# A nanobody against a phage head-tail adapter protein

The target is a phage head-tail adapter protein from the Terrabacteria group.

Target sequence: MEFNEFKDRANFFHYVNEGPYPDDQEERNLYGCFCKLYNPSMKDREVLKATDKTICVTLIMRDPQEDYVPETNHIVKIDKRLYGNKLFNIEEIRQDTPDRNYITMVLSEV

Starting nanobody, numbered sequentially rather than by an antibody scheme: EVQLVESGGGLVQAGGSLRLSCAASGFTFSSSSMDWYRQAPGKQRVVVASIYRDGAADYSNSVKGRFTISRDNAKNTVYLQMNSLKPEDTAVYYCAASVKLPSGETEQYWGQGTQVTVSS

The predicted pose of the binder on its target:
Amino acid sequence: MEFNEFKDRANFFHYVNEGPYPDDQEERNLYGCFCKLYNPSMKDREVLKATDKTICVTLIMRDPQEDYVPETNHIVKIDKRLYGNKLFNIEEIRQDTPDRNYITMVLSEV
Amino acid sequence: EVQLVESGGGLVQAGGSLRLSCAASGFTFSSSSMDWYRQAPGKQRVVVASIYRDGAADYSNSVKGRFTISRDNAKNTVYLQMNSLKPEDTAVYYCAASVKLPSGETEQYWGQGTQVTVSS
Repeated sequence: MEFNEFKDRANFFHYVNEGPYPDDQEERNLYGCFCKLYNPSMKDREVLKATDKTICVTLIMRDPQEDYVPETNHIVKIDKRLYGNKLFNIEEIRQDTPDRNYITMVLSEV
Repeated sequence: EVQLVESGGGLVQAGGSLRLSCAASGFTFSSSSMDWYRQAPGKQRVVVASIYRDGAADYSNSVKGRFTISRDNAKNTVYLQMNSLKPEDTAVYYCAASVKLPSGETEQYWGQGTQVTVSS
């Protein structure tokens, strides 16, 4: 299966509380990369049923290795028109492809 | 200490070329991915190109075919060759790396940037 290059962009953040109360959260930039976006598979949709979320997307990116270790409490922003004002939770992280250093993420809207 | 230092920016006429450099230190360069970002005045910083440890590269649509990212692991340096420059390429250009801290957390580091100005 031959694809064009990774064309969409994702940025990864961690929110931290540095002040006296919840309104004092800071965005901590962790990573940015090019990615591919897909509608979730039926298996991915079953993962999302437990989250009761309305929007979901599957994201594929090159494995960042030691530069960035994705975790489920990280937040994703996607620079694409339909996704541009939304924050996404990472619900699952996996490697689906054995022949490349790619990772797959199942994302749900916060 | 992680350090990223950009150089090679300047003033150039539209259609011209520039080559940016980013010297890196304080982390394992040869096994990391490196990025170039840019920030035009009053706008958010956006990724322009990425190069991975195996030498594969990705580009934003706005620069694909005009810009080339490359790396020299012996010099701990990443480059951005910018050809066919347009006034819309005017921005401060930053190189970036995500680095695992001793605490186990990851943090993104940026250089101070180098100004590129493209006149018409």

Nothing here has been measured: the structures and the effects on binding are all computed predictions.

## D58W and V99N

Carrying D58W and V99N, the binder is predicted to underperform the starting design, our first reference. In CDR2, Asp58 lies against the target's Phe34 and forms a salt bridge with its Arg62, while Val99 in CDR3 makes no lasting contact. The variant has no reliable placement. Losing the acid is a plausible cause, though the swaps cannot be separated.

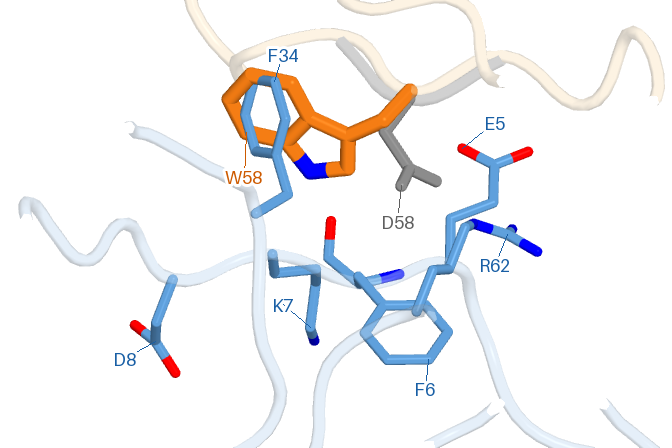
D58W overlaid on the earlier pose, with the old side chain gray, the new one orange and target residues, including Phe34 and Arg62, blue. Here and below, any dashes link polar atoms that lie close in one sampled model; the text counts only contacts that most of the models share.

## S33F and Y59L

Introducing S33F and Y59L lowers the predicted affinity. Ser33 in CDR1 hydrogen-bonds to target Asp67 through both backbone and side chain, and Tyr59 in CDR2 only grazes target Phe34. Phenylalanine has no hydroxyl to offer the carboxylate, which may be why no convincing complex emerges.

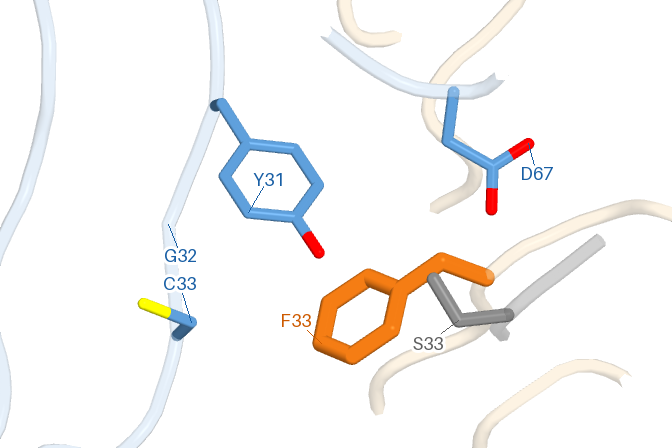
S33F beside target Tyr31, Gly32, Cys33 and Asp67.

## S32Y, R53K, D58S and Y59W

With S32Y, R53K, D58S and Y59W, the binder is expected to grip the target less well. Its Ser32, Arg53 and Tyr59 are marginal contacts, so the clearest casualty is the salt bridge from Asp58 to target Arg62, which serine cannot form. The new pose is too uncertain to confirm that reading.

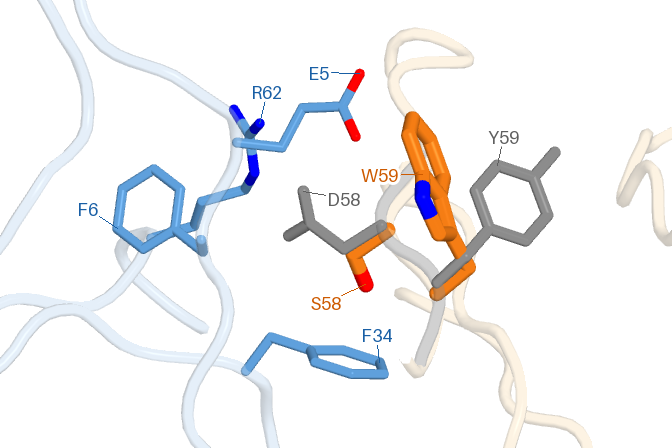
D58S and Y59W on the earlier pose, near target Phe6, Phe34 and Arg62.

## S50R and S98T

With S50R and S98T in place, predicted binding falls. Ser50 in CDR2 sits against target Phe34, while Ser98 in CDR3 touches target Tyr31 and hydrogen-bonds to the backbone of target Leu30. Both swaps add bulk where a small residue already reaches the target, so crowding could explain the lack of a settled pose.

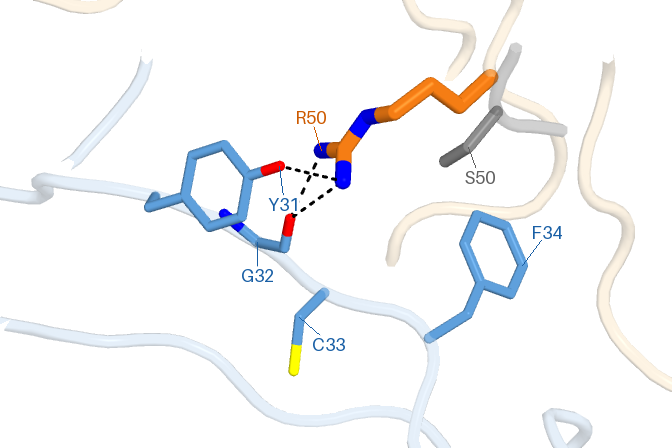
S50R with the target stretch from Tyr31 to Phe34.

## D35L and D58N

The design carrying D35L and D58N is modelled as a weaker binder than the reference, and cannot be placed with confidence. Asp35 in CDR1 only brushes target Gly32. Asparagine at binder position 58 keeps the shape of aspartate but drops the charge facing target Arg62, hinting that shape is not enough, although the leucine may also contribute.

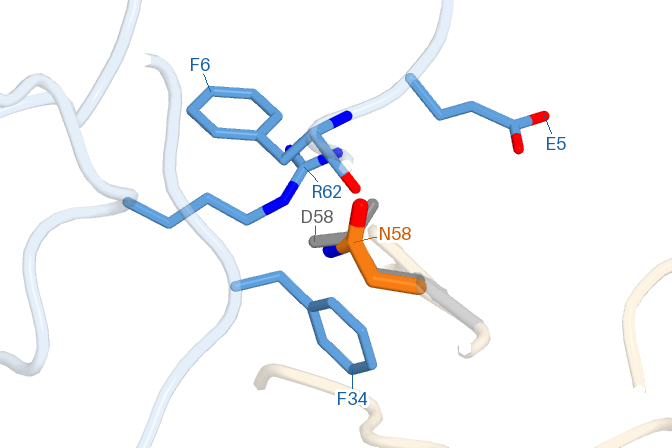
D58N on the earlier pose, with target Phe34 and Arg62.

## D35S, Y52D, R53Y and S98Y

Together, D35S, Y52D, R53Y and S98Y compromise the computed affinity. Binder Asp35 and Arg53 make little contact, but Tyr52 rests on target Arg62 and Ser98 bonds to the target backbone at Leu30. One ring is thus removed from a packing site and another added where space may be short. No dependable pose shows which matters more.

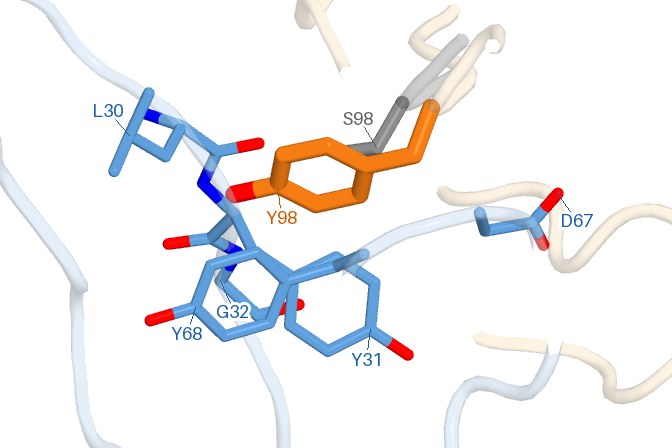
S98Y on the earlier pose, among target Leu30, Tyr31, Asp67 and Tyr68.

## S33V and D58K

With S33V and D58K, the predicted grip is worse and the binding mode unresolved. Valine removes the hydroxyl that binder Ser33 offers target Asp67. Lysine puts a positive charge where Asp58 pairs with target Arg62, probably turning attraction into repulsion. The starting design remains the reference.

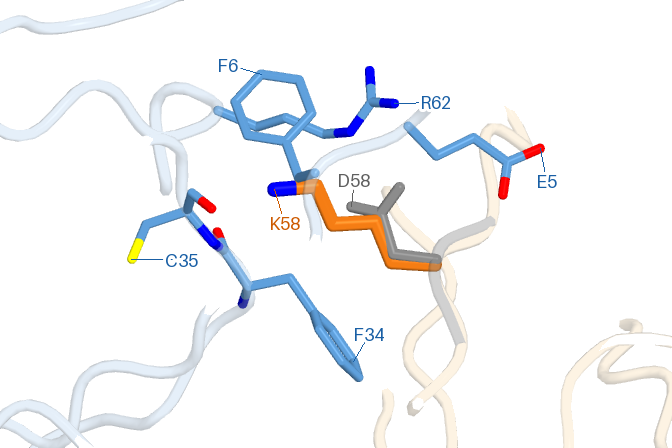
D58K on the earlier pose, near target Phe34, Cys35 and Arg62.

## S50A and Y59D

With S50A and Y59D in CDR2, predicted binding rises. Ala50 keeps the contact with target Phe34, and a methyl group suits that nonpolar ring. Where binder Tyr59 only skimmed Phe34, Asp59 engages target Lys7 through a salt bridge and a backbone hydrogen bond.

Nearby, binder Tyr52 gains a hydrogen bond to the Phe34 backbone, and Ala56 meets target Arg62. CDR3 gives something up: Ser98 loses its bond to target Leu30, and Glu105 its salt bridge to target Arg28. The new charge pair is an attractive explanation for the gain, but neither swap is tested alone. Both are carried forward in the new reference.

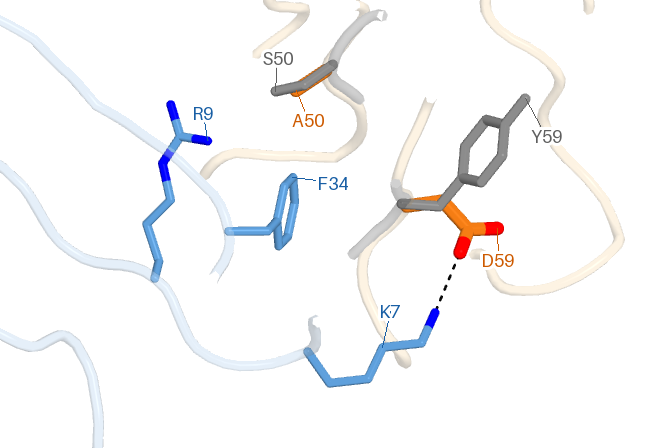
Y59D and S50A with target Lys7, Arg9 and Phe34.

## S32R, K100M, T106V and E107W

Bearing S32R, K100M, T106V and E107W, the binder is predicted to fall short of the reference. Its Arg32 gains a salt bridge to target Asp67 and a bond to the backbone of target Glu66. Met100 stays peripheral, and Trp107 lies on target Arg28 as the glutamate did.

Val106, however, loses the threonine's hydrogen bond to the Asp67 backbone and most of its contact with target Tyr68, and binder Tyr52 releases the target backbone. These losses apparently outweigh the gains, which include a restored bridge from Glu105 to target Arg28.

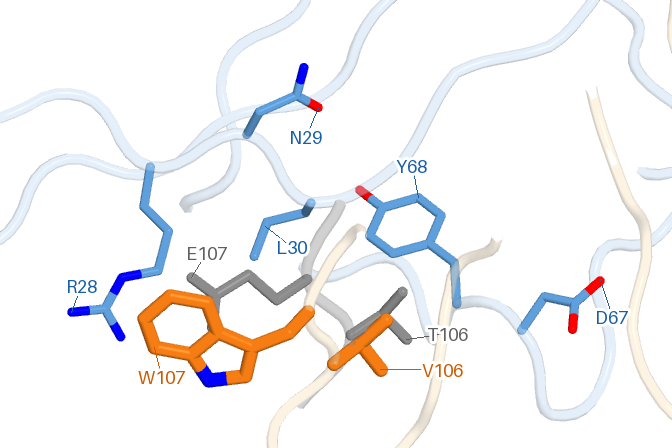
T106V and E107W with target Arg28, Leu30, Asp67 and Tyr68.

## S31E and D58E

Introduced together, S31E and D58E reduce the expected affinity. Binder position 31 stays at the fringe of target Asp67. Glu58 still touches target Phe34 but no longer pairs with target Arg62, which takes up binder Asp54 instead. Since the charge at 58 is unchanged, the shorter reach of aspartate seems to matter.

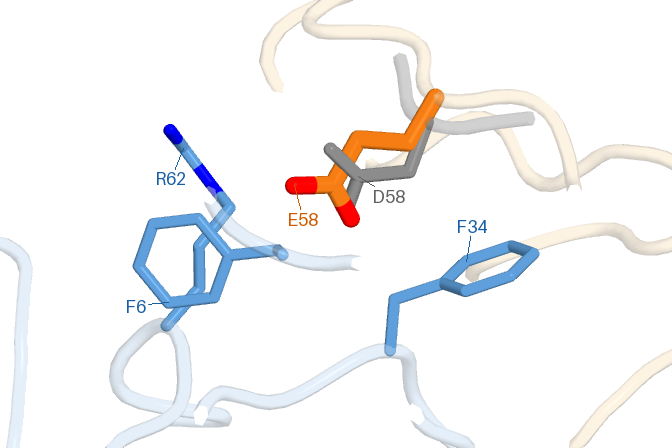
D58E beside target Phe6, Phe34 and Arg62.

## S32A and Y52L

With S32A and Y52L, the modelled grip is about the same. Ala32 loses a faint contact with target Asp67, and Leu52 still leans on target Arg62 but gives up the tyrosine's bond to the backbone of target Phe34. The pose shifts, trading contacts such as binder Tyr37 to target Arg9 for others, including binder Glu105 to target His14 and Arg28. These changes may cancel, and neither swap is kept.

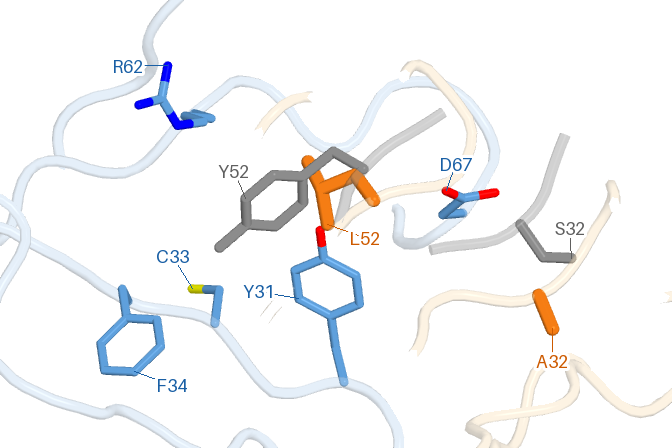
Y52L and S32A with target Phe34, Arg62 and Asp67.

## A50S, D59Y, S98A and Q108R

With A50S, D59Y, S98A and Q108R in place, predicted binding falls steeply and no clear pose remains. The first two undo the accepted swaps, removing the acid that holds target Lys7. In CDR3, Ser98 and Gln108 both contact target Tyr31, and Gln108 also pairs backbone to backbone with target Asn29. The reversions probably account for part of the drop, and Arg108 may add to it.

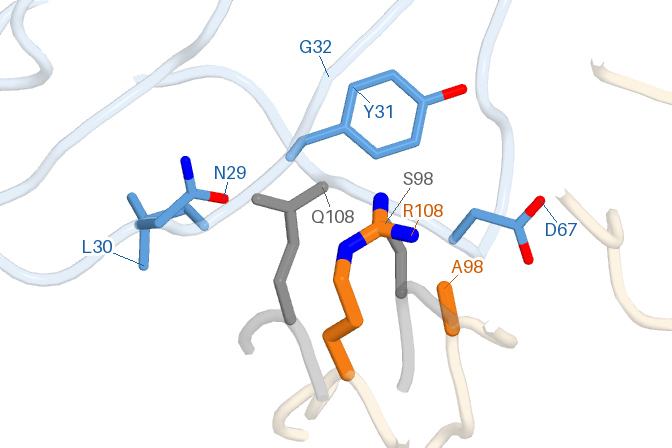
Q108R and S98A near target Asn29, Leu30 and Tyr31.

## Y52T and D59E

The binder carrying Y52T and D59E is predicted to underperform the reference by a wide margin. Threonine may be too short to cover target Arg62 as tyrosine and leucine do. Glutamate retains the charge of binder Asp59 but could misplace it relative to target Lys7. Without a trustworthy pose, both remain conjecture.

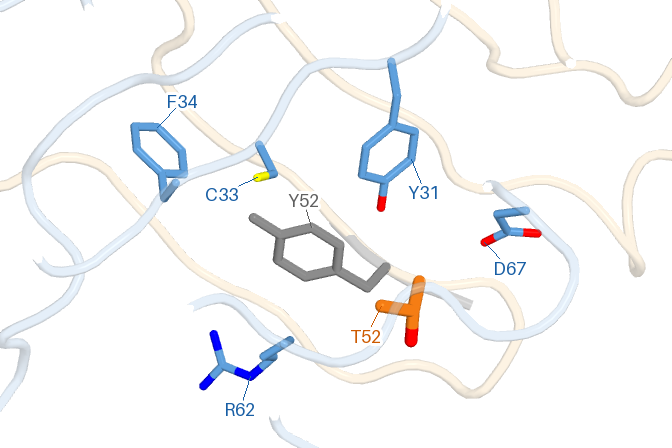
Y52T with target Cys33, Phe34 and Arg62.

## S98A and E105D

Introduced into CDR3, S98A and E105D improve the predicted affinity. Glu105 hardly reaches target His14, whereas the shorter Asp105 hydrogen-bonds to it and also settles against target Arg28 in a salt bridge. Ala98 gives up the serine's contact with target Tyr31.

The loop's other contacts rearrange. Binder Thr106 leaves target Asp67 and Tyr68 to pair with the backbone of target Asn29, and binder Lys100 picks up the Asp67 backbone. A better-placed carboxylate plausibly seats CDR3 along this strand, though the alanine may help. Both swaps join the reference.

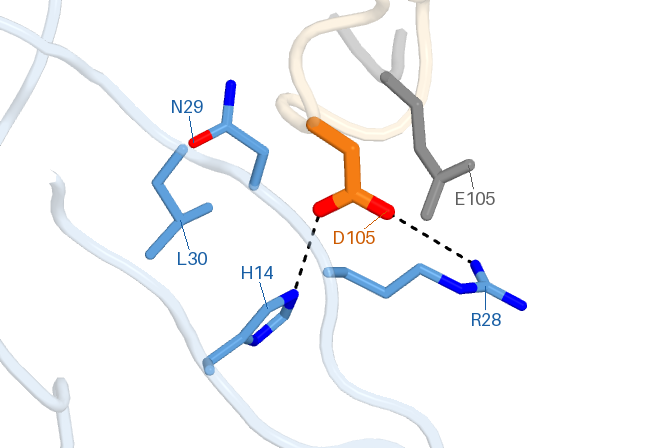
E105D, with the old binder laid onto the new pose, beside target His14, Arg28 and Asn29.

## D59Y and T106Y

With D59Y and T106Y, the binder is expected to grip far less well, and its position becomes uncertain. Tyr59 cannot replace the aspartate's salt bridge to target Lys7. Tyr106 brings a large ring to where threonine hydrogen-bonds to the target backbone at Asn29 and Leu30. Anchors in CDR2 and CDR3 may therefore be disturbed at once.

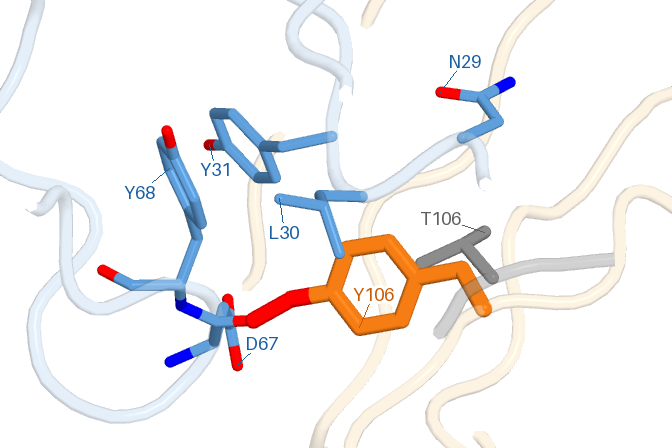
T106Y among target Asn29, Leu30, Asp67 and Tyr68.

## F29R, S30R, A56S and T106H

With F29R, S30R, A56S and T106H in place, computed binding rises. His106 preserves the threonine's bonds to the target backbone at Asn29 and Leu30, Ser56 touches target Arg62 as alanine did, and binder positions 29 and 30 make no steady contact before or after. Elsewhere, binder Ser32 gains a hydrogen bond to target Asp67, while Lys100 loses its bond to that residue's backbone. These modest changes do not clearly explain the gain. All four swaps pass into the reference.

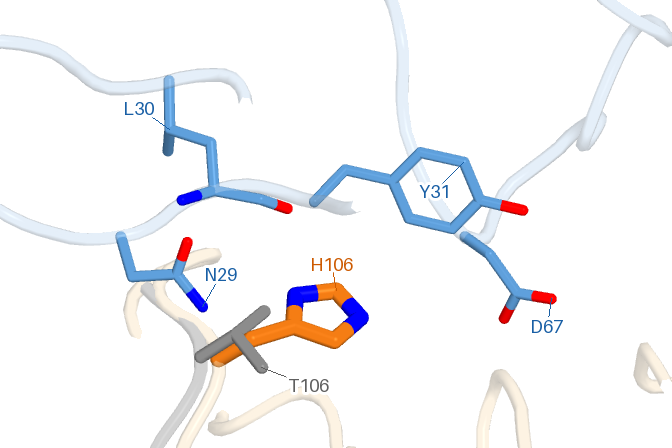
T106H beside target Asn29, Leu30 and Tyr31.

## S32Y, A50S, A98M and H106Y

Carrying S32Y, A50S, A98M and H106Y, the design trails the reference badly in predicted binding. Tyr32 loses the serine's bond to target Asp67. Tyr106 abandons the backbone bonds to target Asn29 and Leu30 and reaches target Tyr68 and Val69, while binder Asp105 loses its bond to target His14.

New contacts do form, from Ser50 to target Arg9 and from Met98 to target Asn29, Leu30 and Tyr31. Extra packing seems a poor substitute for hydrogen bonding along the strand.

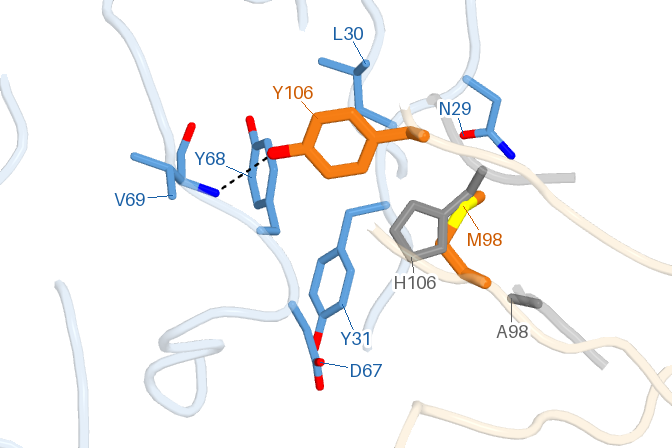
H106Y and A98M with target Asn29, Leu30, Tyr31, Tyr68 and Val69.

## D35E and D58R

Introducing D35E and D58R severely compromises the predicted affinity and leaves no credible pose. In the reference, binder Asp35 forms a salt bridge with target Arg9, and Asp58 with target Arg62. Lengthening the first acid may strain its pairing, but reversing the charge of the second is the more obvious suspect.

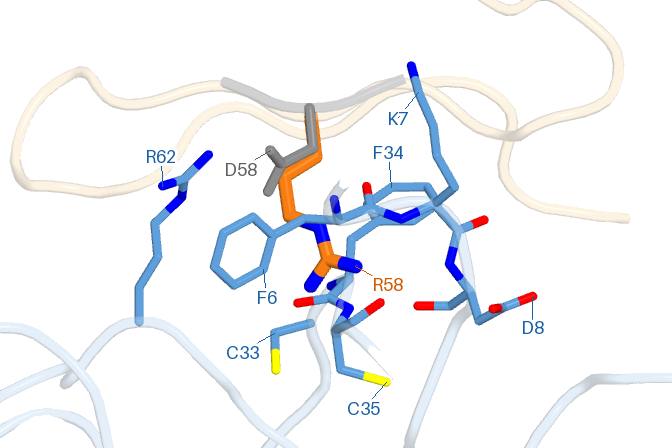
D58R on the earlier pose, near target Lys7, Phe34 and Arg62.

## Y52V, R53N, K100Y and H106R

With Y52V, R53N, K100Y and H106R, the modelled grip is much weaker. Binder Arg53 forms a salt bridge with target Asp67 and Lys100 lies against it, so replacing them strips positive charge from around that acid. Valine lacks the reach of Tyr52 toward target Cys33 and Arg62, and arginine may unsettle the strand pairing made by His106. The complex is too poorly defined to apportion the loss.

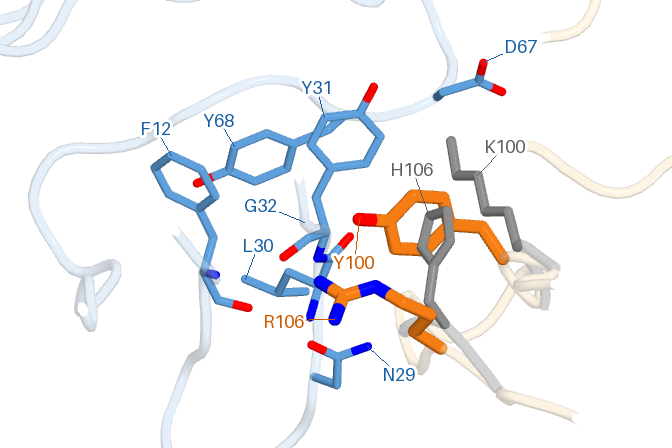
H106R and K100Y on the earlier pose, with target Asn29, Leu30, Asp67 and Tyr68.

## What the predictions favor

The best design carries F29R, S30R, S50A, A56S, Y59D, S98A, E105D and T106H. It has a confidently modelled interface and is predicted to bind far better than the start.

Final sequence: EVQLVESGGGLVQAGGSLRLSCAASGFTRRSSSMDWYRQAPGKQRVVVAAIYRDGSADDSNSVKGRFTISRDNAKNTVYLQMNSLKPEDTAVYYCAAAVKLPSGDHEQYWGQGTQVTVSS

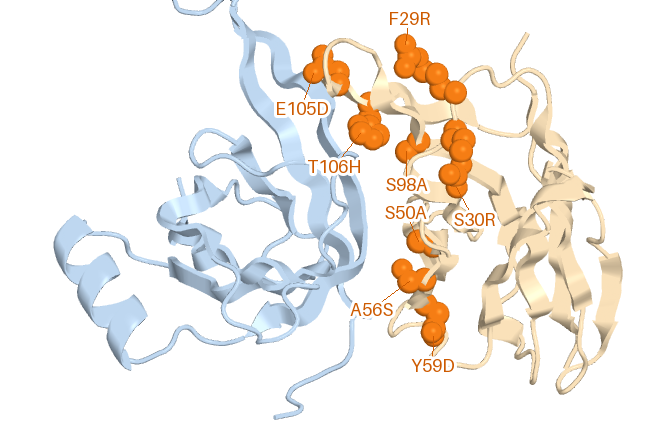
The final complex, with the target pale blue, the binder pale orange and side chains that differ from the start as orange spheres.

The predictions favor short acids facing the target's basic residues: binder Asp35 opposite Arg9, Asp58 opposite Arg62, Asp59 opposite Lys7, and Asp105 opposite Arg28 and His14. Around target Phe34 they favor compact packing from binder Ala50 and framework Val47 and Ser60. Binder position 52 appears to need enough side chain to cover target Arg62, with tyrosine or leucine both serving.

In CDR3, histidine or threonine at 106 supports backbone pairing with the target strand at Asn29 and Leu30, alongside a small residue at 98. The target's acidic Glu66 and Asp67 are met by hydrogen-bond donors and positive charge from binder Ser32, Arg53 and Lys100.

The predictions discourage replacing binder Asp58, even with glutamate, giving up Asp59 or Ser33, adding bulk at 50 or 98, and placing tyrosine at 106. Because every design changes several residues together, these preferences are inferred from combinations rather than established for any single swap.